Side-chain replacements in a minibinder against a bacterial CoA pyrophosphatase

The starting design is a 63-residue minibinder that lies along an exposed strand of a bacterial CoA pyrophosphatase. All structures here are computed, and every gain or loss in binding is a prediction drawn from them, not a measurement.

Target: MTEQQLATALANHKYQPLFFPGGVRAAVLCPLFIHEDEAHLLLIKRSQELRHHKGEISFPGGVKDGHDNSLLDTCLRETEEEVGIRSEDITIIGRLDEVNTTTGFLVSPFLGLIPHPYPFQLNSGEVEHLITVPIAKFAETSCQYEFYYFNGRRLIPLIAYRIDNQIIWGATARVIEKLVAMLRKCQLLTGAA

Starting design: MSELVKEIKKKLKEGYNLLLVRGKNGEYYVEVANADAPRMIKRFIKKGGKELTKEEFDELLKI

Predicted structure:
Amino acid sequence: MTEQQLATALANHKYQPLFFPGGVRAAVLCPLFIHEDEAHLLLIKRSQELRHHKGEISFPGGVKDGHDNSLLDTCLRETEEEVGIRSEDITIIGRLDEVNTTTGFLVSPFLGLIPHPYPFQLNSGEVEHLITVPIAKFAETSCQYEFYYFNGRRLIPLIAYRIDNQIIWGATARVIEKLVAMLRKCQLLTGAA
Amino acid sequence: MSELVKEIKKKLKEGYNLLLVRGKNGEYYVEVANADAPRMIKRFIKKGGKELTKEEFDELLKI
Repeated sequence: MTEQQLATALANHKYQPLFFPGGVRAAVLCPLFIHEDEAHLLLIKRSQELRHHKGEISFPGGVKDGHDNSLLDTCLRETEEEVGIRSEDITIIGRLDEVNTTTGFLVSPFLGLIPHPYPFQLNSGEVEHLITVPIAKFAETSCQYEFYYFNGRRLIPLIAYRIDNQIIWGATARVIEKLVAMLRKCQLLTGAA
Repeated sequence: MSELVKEIKKKLKEGYNLLLVRGKNGEYYVEVANADAPRMIKRFIKKGGKELTKEEFDELLKI
């Protein structure tokens, strides 16, 4: 997979906005880089000191605030703050379908190419460490589970991925599912196994 | 039908939570616990769950 193939696929992708009235708007960056002809996804292990989402695996990003002129500004600002990737070093190549959370967030995912290697500067109050995963790993059947959760009221479908000893679930897993699906539709993922 | 499904439904009435799992290779699992979804998923990844038949899974999926 090349950067040009990935950028072309995303340029042709018609992302699906989500109707979620009253949802709090958030944006994430899905940082991508090509290494040894493979696309890799950059994720973060959230700090255990956080009030929310502590210890979770997620993309860089956060809630749109009053200083942001757009959701793109939100994802770029949060990415620089959390992992030290300067906005001018990110090439935005497209968007994926929006996802909502059970906690009332409406998340807009942006895909961005980043240089590799990169001199990250982690905000230790936000980020414990980085996790890099070849995207093809998420397409492998053994990494995919369908979960259904019942808490006495209704059955809620959830997706999660196991990558080594890490569990990726919630909005992050749903965004990855959209990315994998788009890449398969564009025939950029070889059949995993 | 299955005694396992009957026991699980009884526990759900007592206020326990349910995690159903389908693997892409045709495996089916269940976990019943007094825990939230993140904790149940983490436990499943670490230790697995109780195996179900497809019929048992389909029955529980209808609740």

The binder's first strand pairs with the target's, with backbone hydrogen bonds from Leu18, Leu20 and Arg22 to target Phe150, Tyr148 and Glu146, respectively. Its second helix covers target Phe147, Tyr149, Ile167 and Trp169. Binder Leu12, Phe57, Leu61 and Ile63 gather around target Tyr148, Phe150 and Leu155.

R22K makes no appreciable difference to predicted binding. On the binder's first strand, lysine keeps the backbone hydrogen bond to target Glu146 but loses arginine's salt bridge to it, suggesting that this charge pair contributes little. The starting design stays.

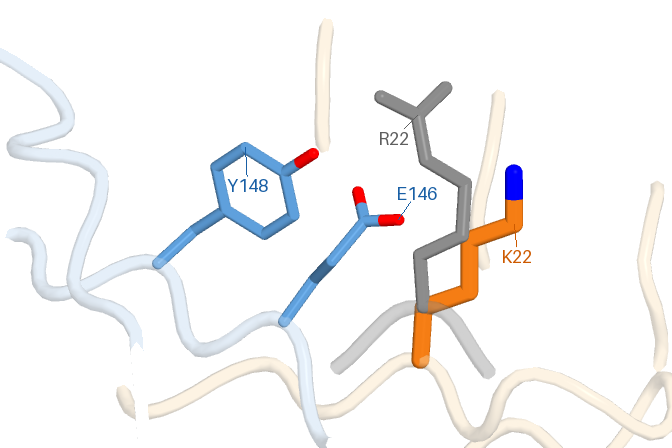
R22K beside target Glu146 and Tyr148, with the old side chain gray, the new one orange and target residues blue. Each close-up shows one of several predicted models, with close polar atoms joined by dashes; the description keeps to bonds found in a majority of the models.

L18H brings a large predicted loss and is dropped. Leu18 pairs with target Phe150 through its backbone and also rests against it. The variant cannot be placed reliably, so its contacts are unknown, but polar histidine plausibly suits this hydrophobic spot poorly.

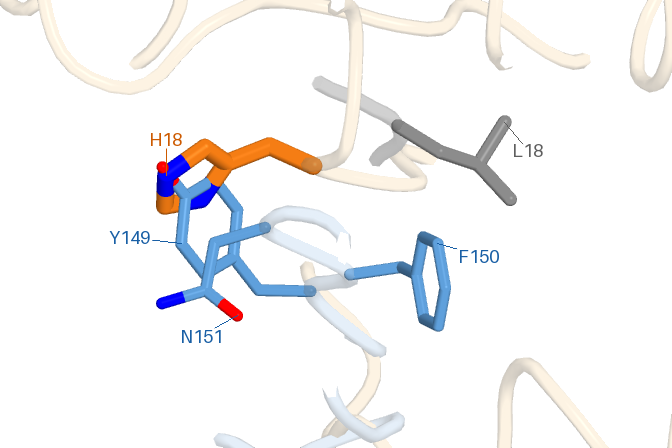
L18H laid onto the earlier pose, with target Tyr149, Phe150 and Asn151.

I41N gives a predicted loss. Isoleucine on the second helix lies against target Phe147, whereas asparagine finds no stable partner. The binder shifts, and its Pro38 leaves target Trp169. An amide is probably a poor cover for this aromatic surface, and Ile41 stays.

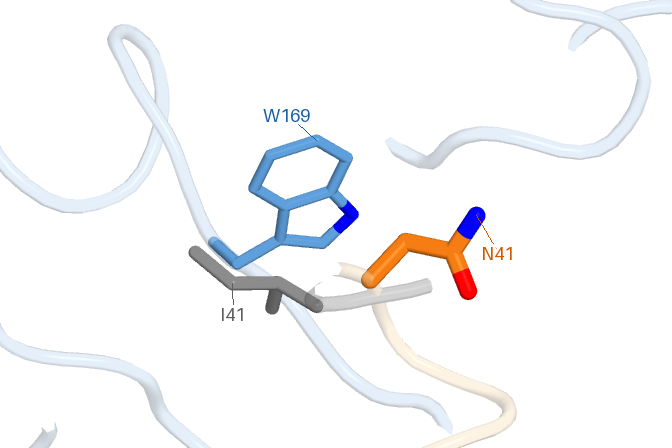
I41N near target Trp169, with the old binder laid onto the new pose.

L12M + F44L leaves predicted binding about level. Methionine on the first helix meets target Phe150 as leucine does. Position 44 loses its contact with target Phe147, while binder Leu19 picks up target Tyr149. The binder's Phe44 ring appears dispensable in this combination, but neither replacement is kept.

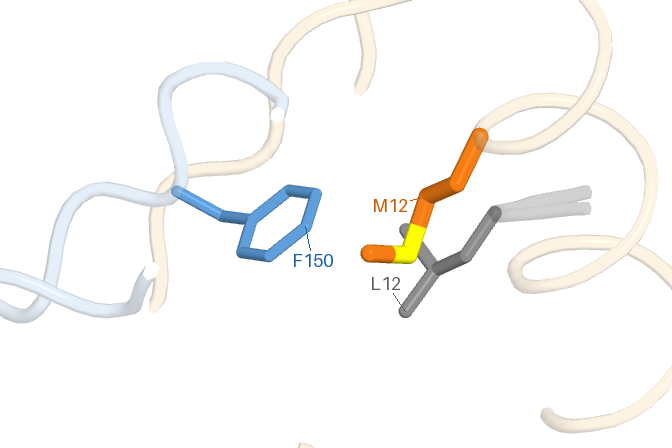
L12M beside target Phe150.

I45W yields a predicted gain and becomes the best design so far. From the second helix, isoleucine reaches only target Ile167, while tryptophan extends to Tyr145 and Arg162 as well. The broad indole ring probably buries surface that the smaller side chain leaves open.

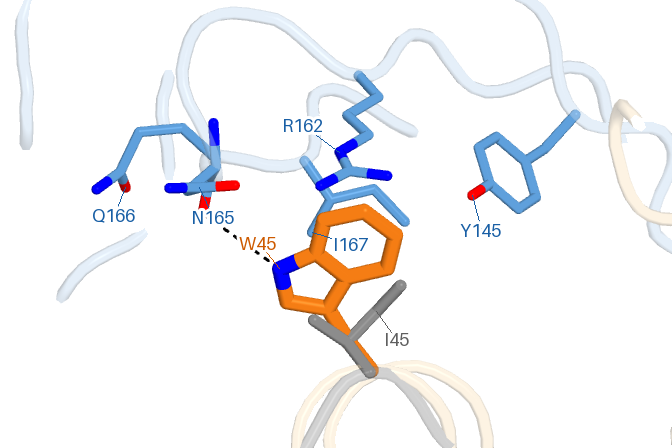
I45W with target Tyr145, Arg162, Asn165, Gln166 and Ile167, the old binder laid onto the new pose.

With N17Q added to the I45W design, the prediction hardly moves. Glutamine remains against target Tyr149 and Asn151 but lacks asparagine's hydrogen bond to Tyr149. New contacts from binder Lys24 to target Thr141 and Gln144 may compensate, or the bond may matter little. Asn17 stays.

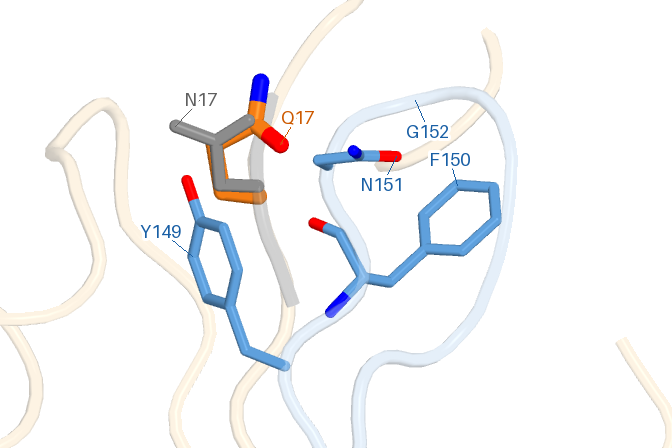
N17Q beside target Tyr149, Phe150, Asn151 and Gly152.

L12I + D36Y results in a predicted loss and is set aside. Position 12 still meets target Phe150, while loop position 36 gives up a marginal contact with target Tyr149. Elsewhere, binder Leu20 and Met40 lose side-chain contact with target Tyr148 and Tyr149, though binder Lys24 gains a backbone hydrogen bond to target Gln144. These mixed changes single out neither replacement.

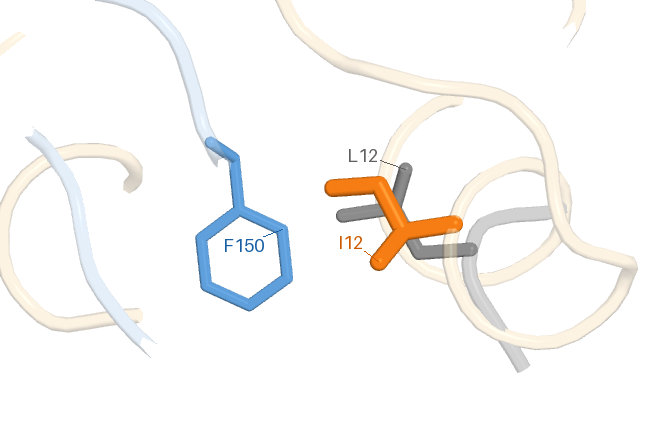
L12I beside target Phe150, with the old binder laid onto the new pose.

A37L produces a predicted gain and joins I45W in the best design so far. Alanine on the second helix touches only target Tyr149, whereas leucine also reaches Leu158 and Trp169. Binder Ile41 gains contact with target Ile167 too. The longer side chain seems to fill a hydrophobic space that a methyl group cannot.

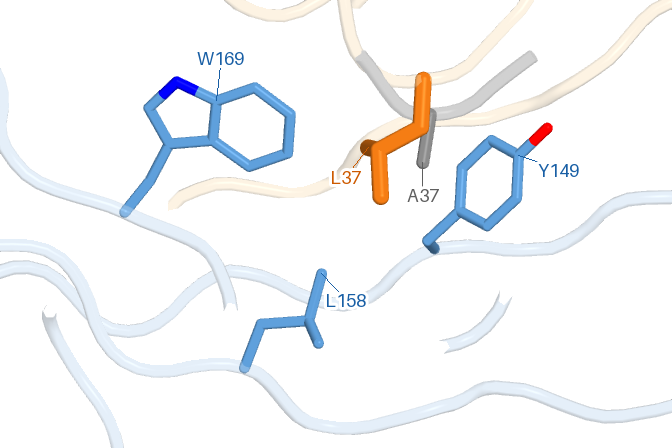
A37L among target Tyr149, Leu158 and Trp169.

For L12V, the prediction is essentially unchanged, and leucine stays. Valine preserves the contact with target Phe150, as methionine and isoleucine do, so that contact apparently requires no particular hydrophobic shape.

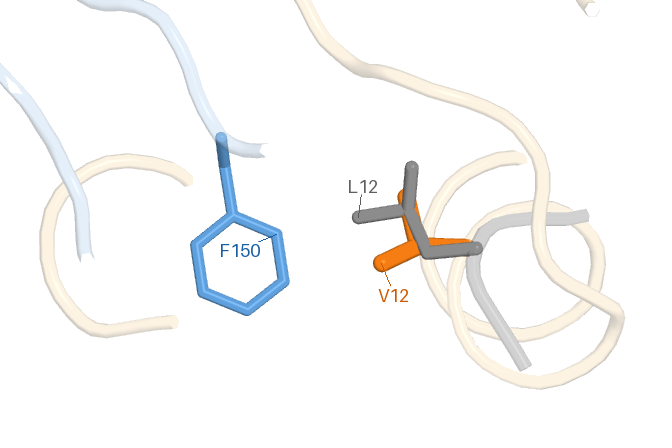
L12V beside target Phe150.

M40F + L60R causes a large predicted loss and is discarded. Met40 on the second helix and Leu60 on the third only graze target Tyr149 and Leu155, respectively, and the variant has no dependable pose. A rigid ring might crowd the interface, or the new charge might disturb the binder's packing, but the effects cannot be separated.

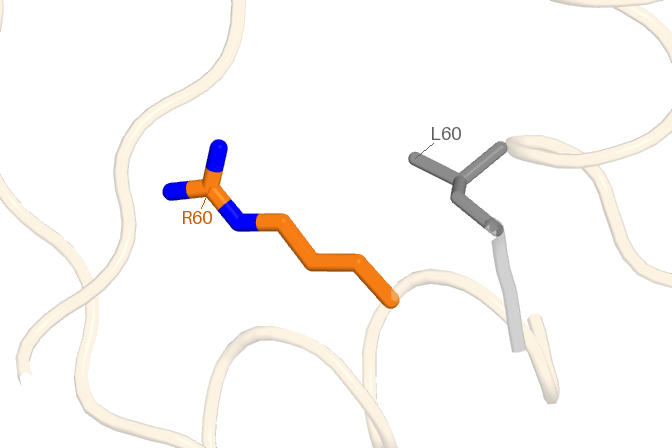
L60R laid onto the earlier pose, with no target residue close enough to draw.

L20H + F44K also gives a large predicted loss, and neither is kept. Leu20 pairs with target Tyr148, but His20 bonds to target Glu146 instead, and binder Leu18 moves from target Phe150 to Tyr148. The strand has slipped by two residues. Lys44 merely brushes target Tyr145, where phenylalanine rests on Phe147. Either polar replacement could remove hydrophobic packing that holds the strands in register.

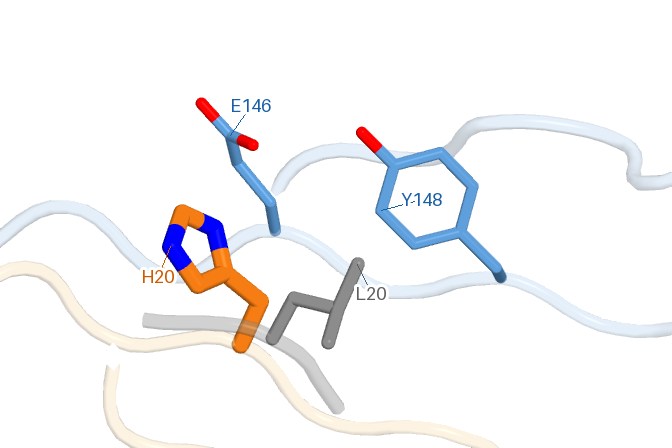
L20H with target Glu146 and Tyr148, the old binder laid onto the new pose.

N34K is neutral in the prediction and is not carried forward. Neither asparagine nor lysine at this loop position holds a contact with the target, which probably explains why the added charge has so little effect.

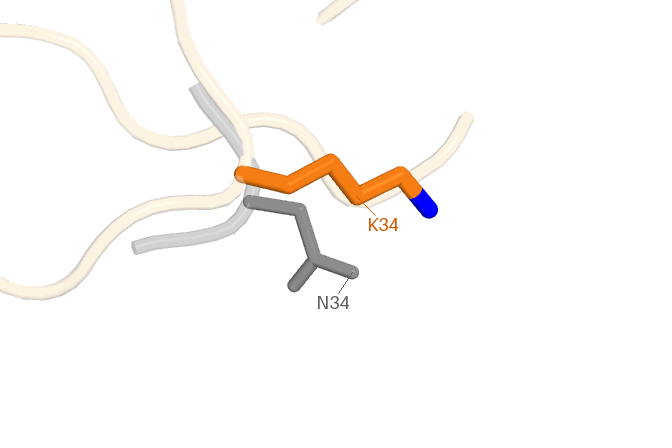
N34K, with no target residue close enough to draw.

P38I leads to a large predicted loss, so proline stays. Pro38 sits against target Trp169, while isoleucine makes no lasting contact. The pose shifts, and binder Leu37 and Ile41 also lose that tryptophan. Proline's compact ring may both fit the surface and shape the start of the second helix.

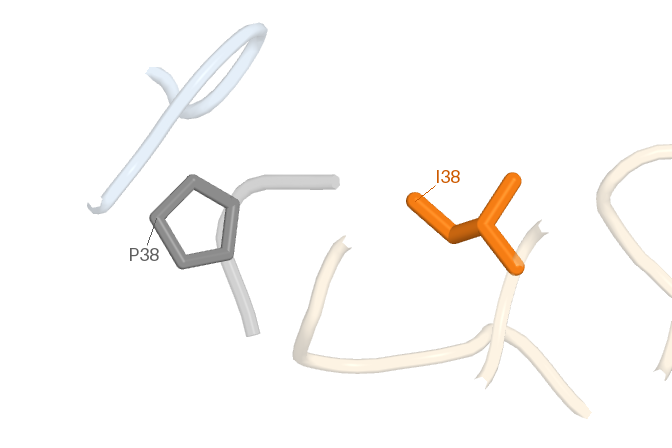
P38I with the old binder laid onto the new pose and no target residue close enough to draw.

L19F + I63T comes out about even in predicted binding and is not adopted. On the strand, Phe19 keeps target Phe147 and adds Tyr149. At the binder's end, Thr63 keeps target Phe150 but loses Leu155. Backbone hydrogen bonds appear elsewhere as binder Leu12 and Phe44 lose contacts, so the changes may cancel.

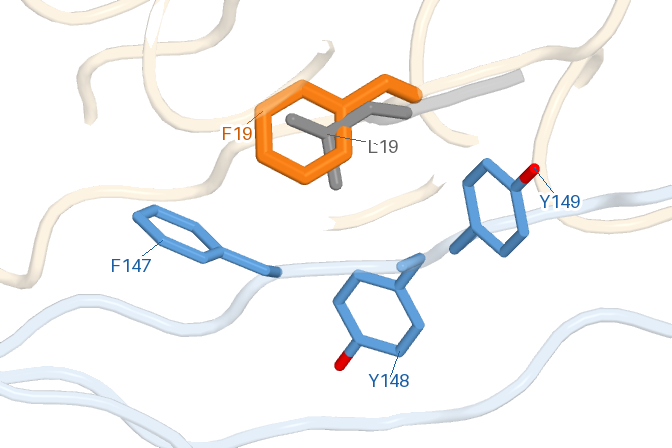
L19F beside target Phe147, Tyr148 and Tyr149.

L60V shows neither a predicted gain nor a loss. The shorter valine gives up leucine's faint contact with target Leu155, which therefore seems to contribute little. Leu60 remains.

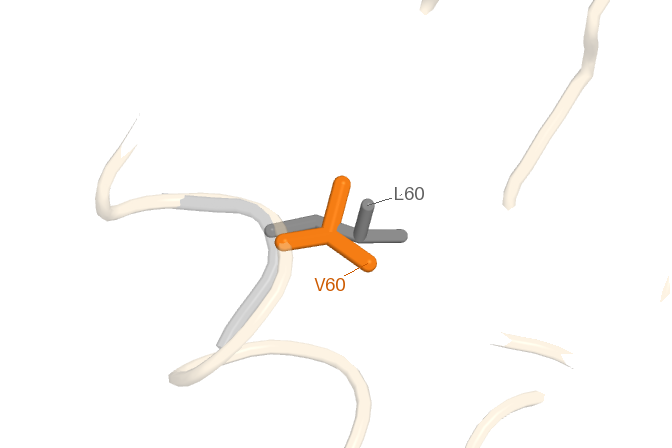
L60V, with no target residue close enough to draw.

L18W + W45Y is predicted to roughly match the best design so far, which stands. Trp18 retains both the backbone pairing and the side-chain contact with target Phe150. Tyr45 loses target Tyr145 and Arg162 but keeps Asn165, Gln166 and Ile167, including a hydrogen bond to the Asn165 backbone that Trp45 also makes in the current model. Both sites appear to accept these aromatic rings, at least together.

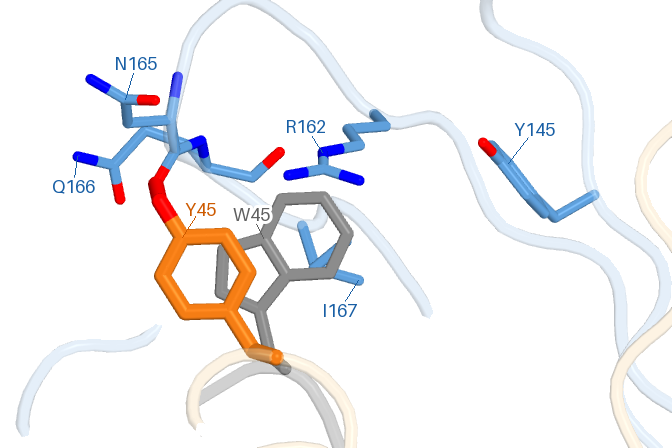
W45Y with target Tyr145, Arg162, Asn165, Gln166 and Ile167.

G23T + M40L delivers a predicted gain, and both replacements enter the best design so far. Threonine on the strand reaches target Tyr145, where glycine has no steady partner. Leucine settles against target Tyr149, which methionine only skims, and binder Arg22 adds a hydrogen bond to target Tyr148. Better coverage of the tyrosines and threonine's preference for strands could both help, but neither replacement is tested alone.

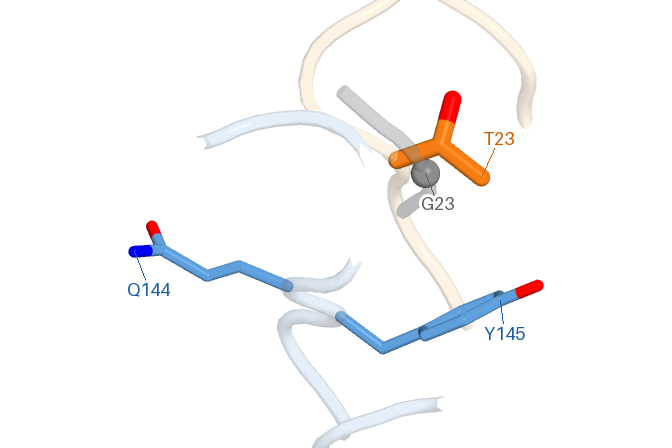
G23T beside target Gln144 and Tyr145.

W45F leaves the prediction much as it is, and tryptophan is retained. Phenylalanine keeps target Tyr145, Arg162 and Ile167 and adds Phe147, while losing Gln166 and Asn165, hydrogen bond included. This suggests that aromatic bulk matters more here than that bond.

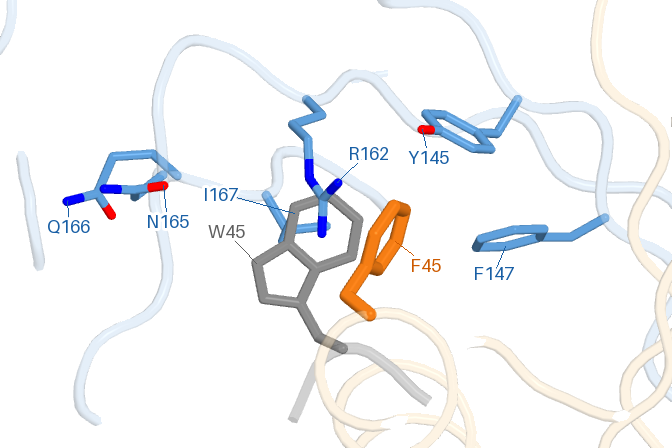
W45F with target Tyr145, Phe147, Arg162, Asn165, Gln166 and Ile167.

The best design overall carries G23T + A37L + M40L + I45W. It shows a large predicted gain over the start, and its interface is modeled with confidence.

Final design: MSELVKEIKKKLKEGYNLLLVRTKNGEYYVEVANADLPRLIKRFWKKGGKELTKEEFDELLKI

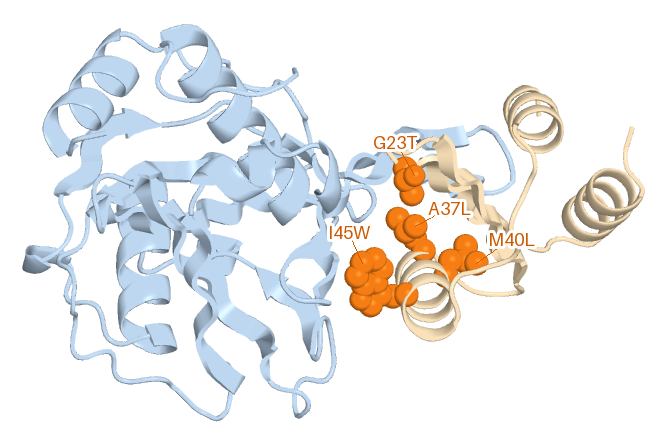
The final complex, with the target pale blue, the binder pale orange and the side chains from G23T + A37L + M40L + I45W as orange spheres.

Against this target, the predictions favor a binder strand whose positions 18, 20 and 22 pair with target Phe150, Tyr148 and Glu146. Hydrophobic side chains suit binder positions 18 to 21, while 22 takes arginine or lysine. On the second helix, they favor leucine at 37, proline at 38 and isoleucine at 41 around target Trp169, and an aromatic ring at 45 against target Ile167 and its neighbors. Binder Thr23 and Leu40, favored as a pair, add coverage of target Tyr145 and Tyr149.

Binder positions 12, 17, 34 and 60 tolerate some replacements without predicted benefit. The changes to avoid are polar side chains at 18 or 41 and isoleucine in place of Pro38, along with L20H + F44K, M40F + L60R and L12I + D36Y, where the individual contributions remain unresolved. Each predicted gain keeps the strand pairing and extends side-chain contact over the target's largely aromatic surface.